Variants of a minibinder against a bacterial four helix bundle protein

Target, a four helix bundle protein from bacteria: MNTVRAGAPKHFQQLEAWQEAHKLVLAVYANTKGFPRDELFGLVSQMRRAAVSVPANIAEGFKRRGIREKIPFYNIVEGSLEELKYYFILAQDLHYLESNHDLLAQAETAGRLLNGLIESTAARL

Starting binder: RDEERKASKAFLAEQIAFLEQQIKYFKSQIKAGTLSKAAEKAFKKLIKFDKSLAAQKRSVSAKFD

All structures and changes in binding described here were predicted by computation, and none was measured experimentally.

1. The first candidate carried F11→K, in helix 1 of the binder, where the phenylalanine lay against target A56, N57, E60 and F73. It was predicted to bind worse than the starting design, which remained the reference. No reliable pose emerged. Although lysine could in principle pair with target E60, it probably could not replace the broad packing surface of the ring.

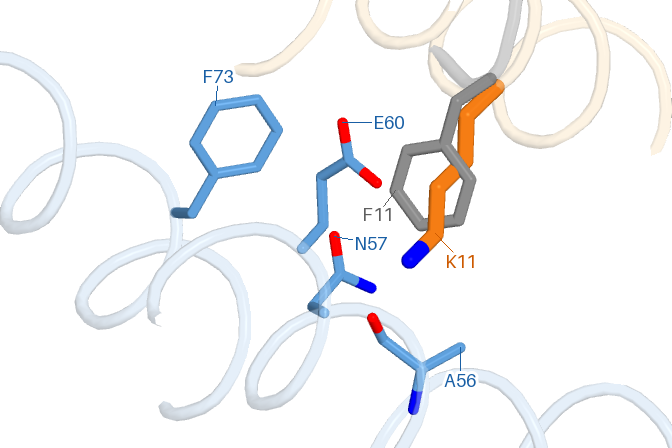
F11→K beside target A56, N57, E60 and F73, with the old side chain in gray, the new one in orange and target residues in blue. Only one of the repeated predictions is pictured each time, with dashes for its possible hydrogen bonds; the text goes by what most predictions agree on, which may be fewer bonds.

2. R1→D reversed the charge of the binder's first residue, a loop position with no stable target contact. The modelled interface improved, and this candidate became the reference. The aspartate made no lasting contact either, and binder F49 lost its packing against target E82, so the contacts did not explain the gain.

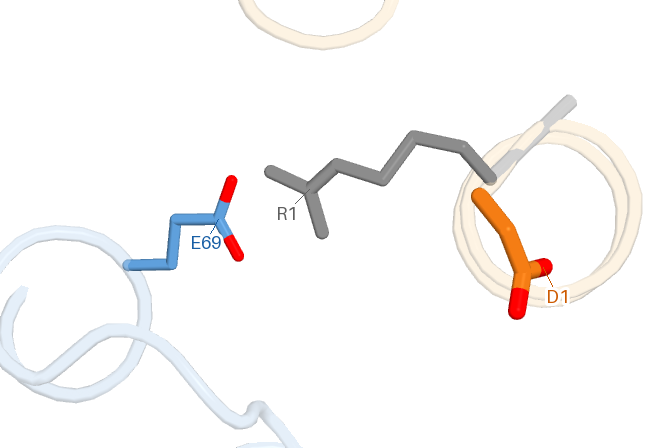
R1→D, shown with target E69.

3. L53→R replaced a helix 2 leucine that rested on target G79. The swap was predicted to be deleterious and was not kept. The candidate could not be placed with confidence, leaving it unclear why arginine fared poorly in this sequence.

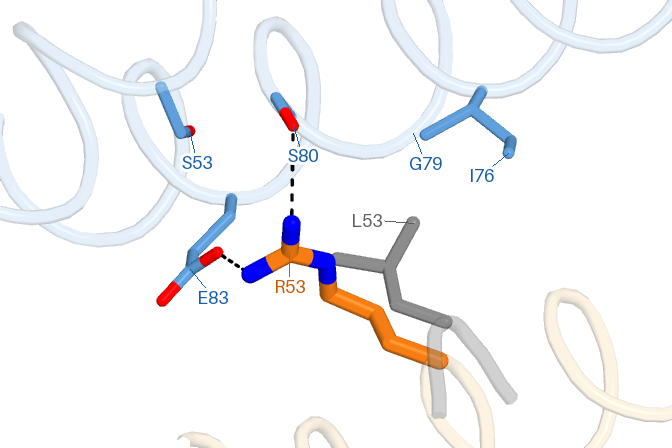
L53→R, with target S53, I76, G79, S80 and E83.

4. F43→Y + F49→I altered two helix 2 phenylalanines, the first touching target L90 and the second target E83 and Y86. The candidate was a better predicted binder, and both swaps were carried forward. The new side chains kept the same partners, while binder Q22 exchanged a hydrogen bond to target Q46 for one to E83. A subtle adjustment of fit may have helped, but neither swap could be credited individually.

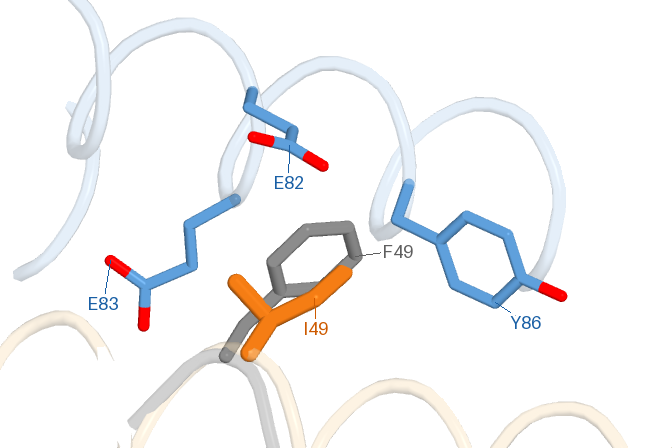
F49→I, with target E82, E83 and Y86.

5. F11→I put a branched aliphatic residue in place of the ring spanning target A56, N57, E60 and F73. The modelled interface deteriorated, and the reference stood. Isoleucine reached only E60. Together with the lysine result, this suggested that the site needed the breadth of an aromatic ring as well as hydrophobicity.

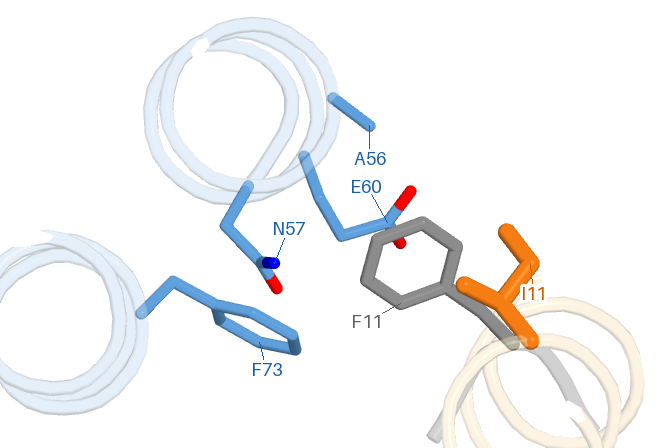
F11→I among target A56, N57, E60 and F73.

6. V60→I added one carbon to a helix 2 side chain seated against target P72 and I76. This candidate was predicted to bind far worse and was set aside. Isoleucine retained both contacts, and binder E4 gained a hydrogen bond to the backbone of target R65. Crowding was possible, but the contacts did not account for so large a loss.

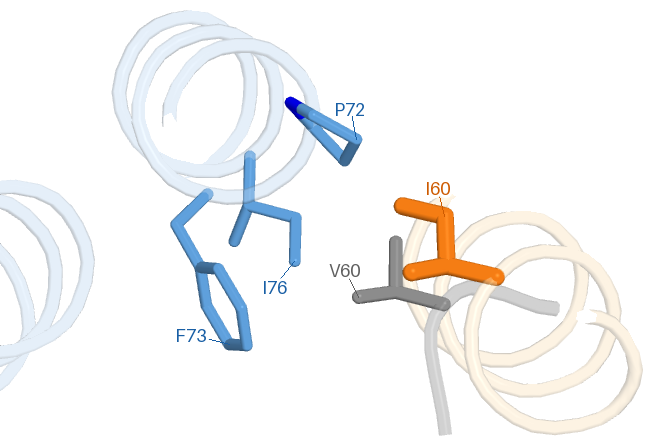
V60→I, with target P72, F73 and I76.

7. F64→K, near the end of helix 2, replaced a ring that packed against target F73. The swap was predicted to be strongly deleterious, and phenylalanine was retained. No dependable pose was obtained, plausibly because a flexible, charged chain substituted poorly for contact between two aromatic rings.

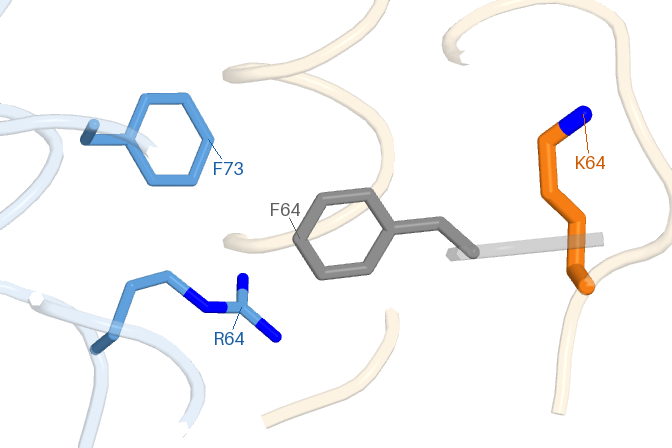
F64→K, with target R64 and F73.

8. F64→D placed a short acidic residue at the same binder position, opposite target F73. The modelled interface deteriorated sharply, leaving the reference unchanged. The binding mode was again uncertain. With both charges disfavored, loss of nonpolar packing was the likely common cause.

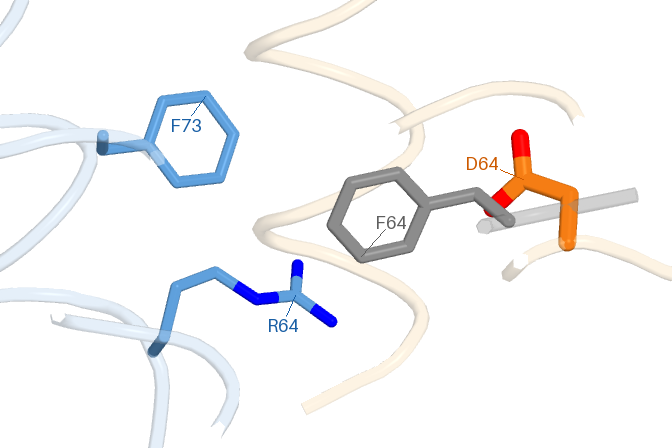
F64→D, with target R64 and F73.

9. L53→V shortened the binder side chain lying over target G79. The candidate was a poorer predicted binder and was dropped. Valine touched target E83 instead. Binder L19, Y25 and F26 gained packing against target R49, F41 and G42, respectively, but F26 left target Y87, and binder Q22 lost its hydrogen bonds to target E83 and Y87. The shorter residue may have let the binder settle less favorably.

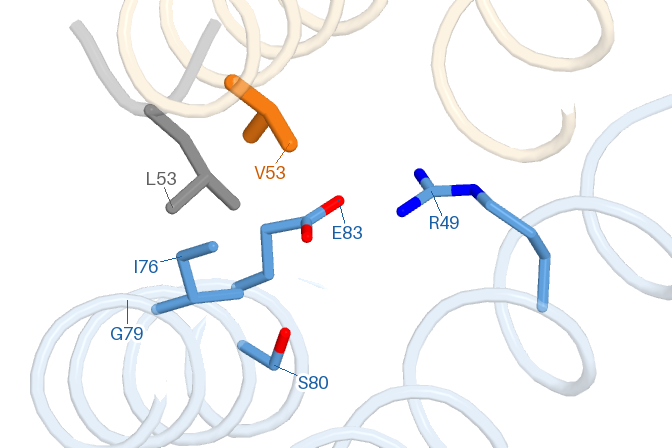
L53→V, with target R49, I76, G79, S80 and E83.

10. Q22→L + D50→R changed both binder helices. Q22 had packed against target Q46 and hydrogen-bonded to E83 and Y87, while D50 sat near the like charge of target E83. Predicted binding was much worse, and neither swap was kept. No reliable pose was found. Leucine could not form the glutamine's hydrogen bonds, and arginine may have been repelled by target R49, but the two effects were not separated.

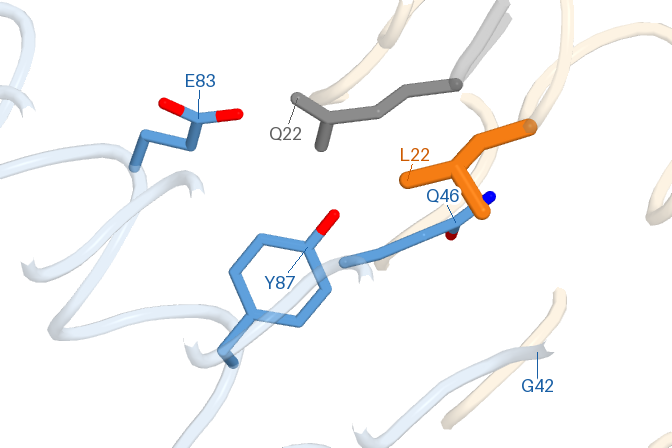
Q22→L, with target G42, Q46, E83 and Y87.

11. A39→R lengthened a helix 2 residue that only grazed target L94. The swap was predicted to be beneficial and entered the reference. Arginine formed salt bridges with target D38 and E39 and a hydrogen bond to the D38 backbone, so charge complementarity probably drove the gain. Binder Y25 also gained packing against target F41, and binder F26 against target G42 and Q46, while binder Q22 lost its contacts with target Q46, E83 and Y87.

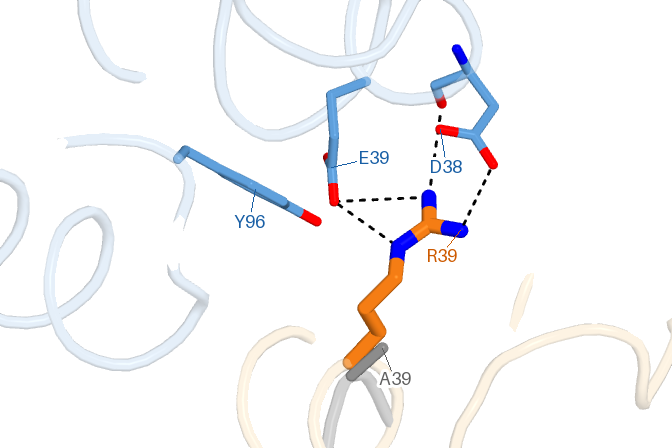
A39→R, with target D38, E39 and Y96.

12. I49→K introduced a charge where the helix 2 isoleucine leaned on target Y86. The candidate was a much poorer predicted binder and was discarded. Its placement was uncertain. Both phenylalanine and isoleucine had covered the tyrosine ring, suggesting that this position called for a hydrophobic side chain despite the nearby target acids.

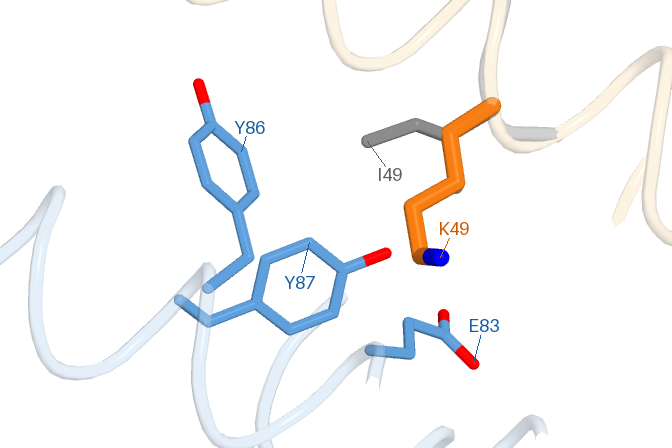
I49→K, with target E83, Y86 and Y87.

13. F18→L + D50→R changed two binder residues that met target R49. F18, in helix 1, packed against it, while D50 formed a salt bridge with it, hydrogen-bonded to target Q46 and remained near target E83. The modelled interface deteriorated greatly, and the reference was retained. No trustworthy pose resulted. Turning a salt bridge into a pair of positive charges was a plausible cause, although D50→R was never tested alone and loss of the ring may also have mattered.

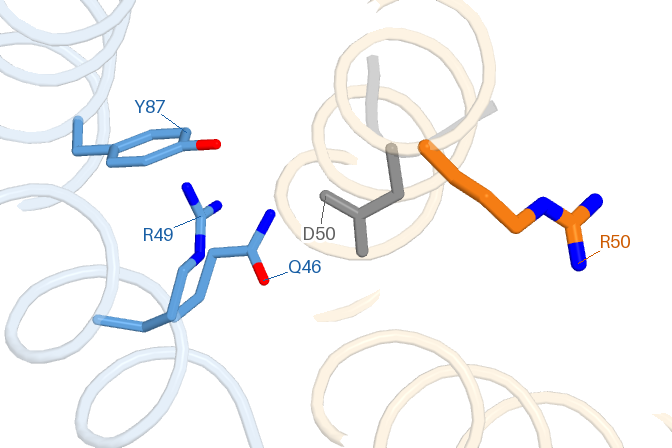
D50→R, with target Q46, R49 and Y87.

14. F11→I + K63→F replaced the ring covering target A56, N57, E60 and F73, along with a helix 2 lysine that scarcely reached target P72. The pair was predicted to be highly deleterious and was not adopted. The new phenylalanine packed against P72, but isoleucine held only E60 and F73. Among other shifts, binder L12 lost contact with target F73, and binder V60 with target P72. F11→I, already unfavorable alone, probably contributed, while the share of K63→F remained unknown.

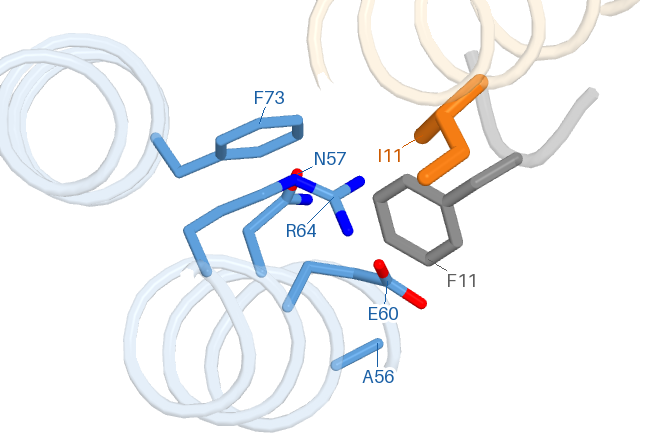
F11→I, with target A56, N57, E60, R64 and F73.

15. Q15→G removed a helix 1 side chain that hydrogen-bonded to target N57. The candidate was predicted to bind far worse, so glutamine stayed. Glycine made no persistent contact. Some contacts appeared elsewhere, but binder R39 lost its bond to the backbone of target D38, and binder Y43 its packing against target E39. The missing bond to N57 and glycine's tendency to destabilize helices may both have contributed.

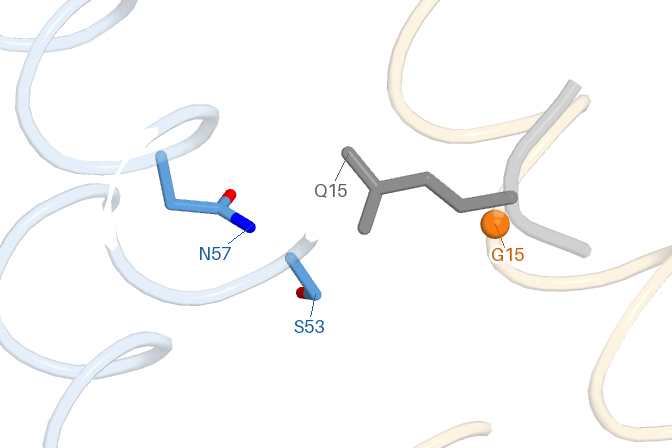
Q15→G, with target S53 and N57.

16. L12→Y substituted an aromatic residue for the helix 1 leucine touching target F73. The modelled interface deteriorated markedly, and the swap was rejected. The complex could not be modelled with confidence. Binder F11 and F64 also bordered F73, perhaps leaving too little room for tyrosine and its polar hydroxyl.

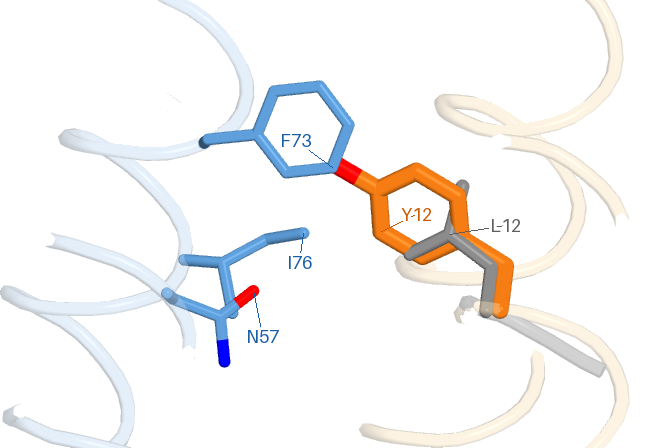
L12→Y, with target N57, F73 and I76.

17. L53→R was made in the current reference, where the leucine lay against target E83. The candidate was predicted to bind far better and became the reference. Arginine packed along target G79 and E83, formed a salt bridge with E83, and hydrogen-bonded to S80 and the backbone of I76. Binder Q22 gained hydrogen bonds to target Q46 and the S45 backbone. Arginine's long stem and charged tip apparently supplied packing and polar pairing together. The same swap had been unfavorable in candidate 3, before F43→Y, F49→I and A39→R were present, so one or more of these may have positioned the binder to use it.

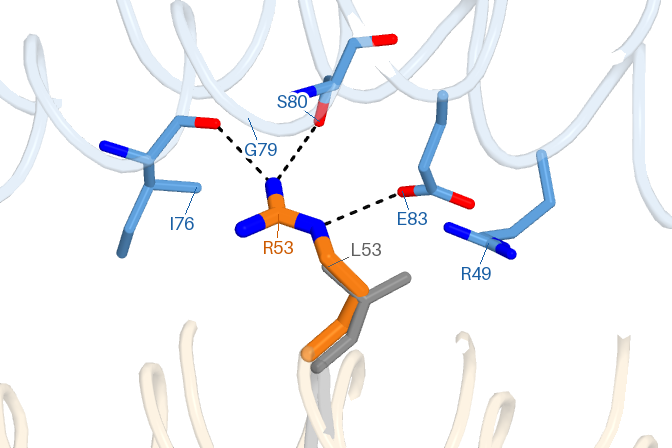
L53→R, with target R49, I76, G79, S80 and E83.

The best design overall was candidate 17, carrying R1→D + A39→R + F43→Y + F49→I + L53→R. It was a far better predicted binder than the start, and its interface was modelled with confidence.

Final binder: DDEERKASKAFLAEQIAFLEQQIKYFKSQIKAGTLSKAREKAYKKLIKIDKSRAAQKRSVSAKFD

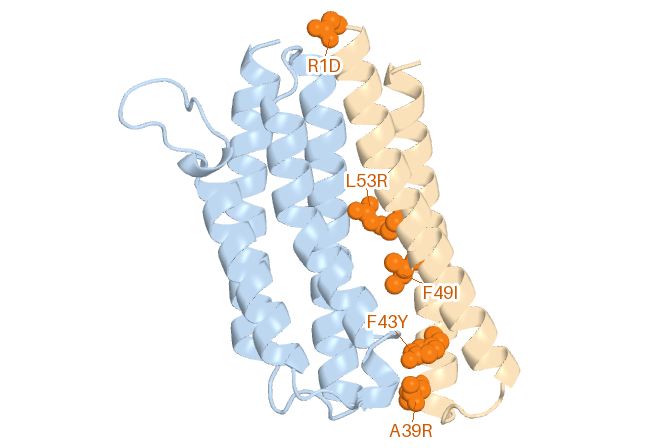
The final complex, with the target in pale blue, the binder in pale orange and side chains differing from the start as orange spheres.

The predictions favored a binder that combined closely fitted nonpolar packing with well-placed charges. On helix 1, this meant phenylalanine at 11 across target A56, N57, E60 and F73, leucine at 12 against F73, and glutamine at 15 bonded to N57. On helix 2, it meant a hydrophobic residue at 49 on target Y86, valine at 60 on P72 and I76, and phenylalanine at 64 on F73. Arginine was favored at binder position 39, facing target D38 and E39, and at 53, facing target E83, though the latter only with the earlier swaps in place. Binder F18, Q22 and D50 engaged the region around target Q46 and R49, but the case for keeping them rested on paired swaps. The predictions disfavored charges at binder positions 11, 49 and 64, smaller branched residues at 11 and 53, added bulk at 12 and 60, and glycine at 15.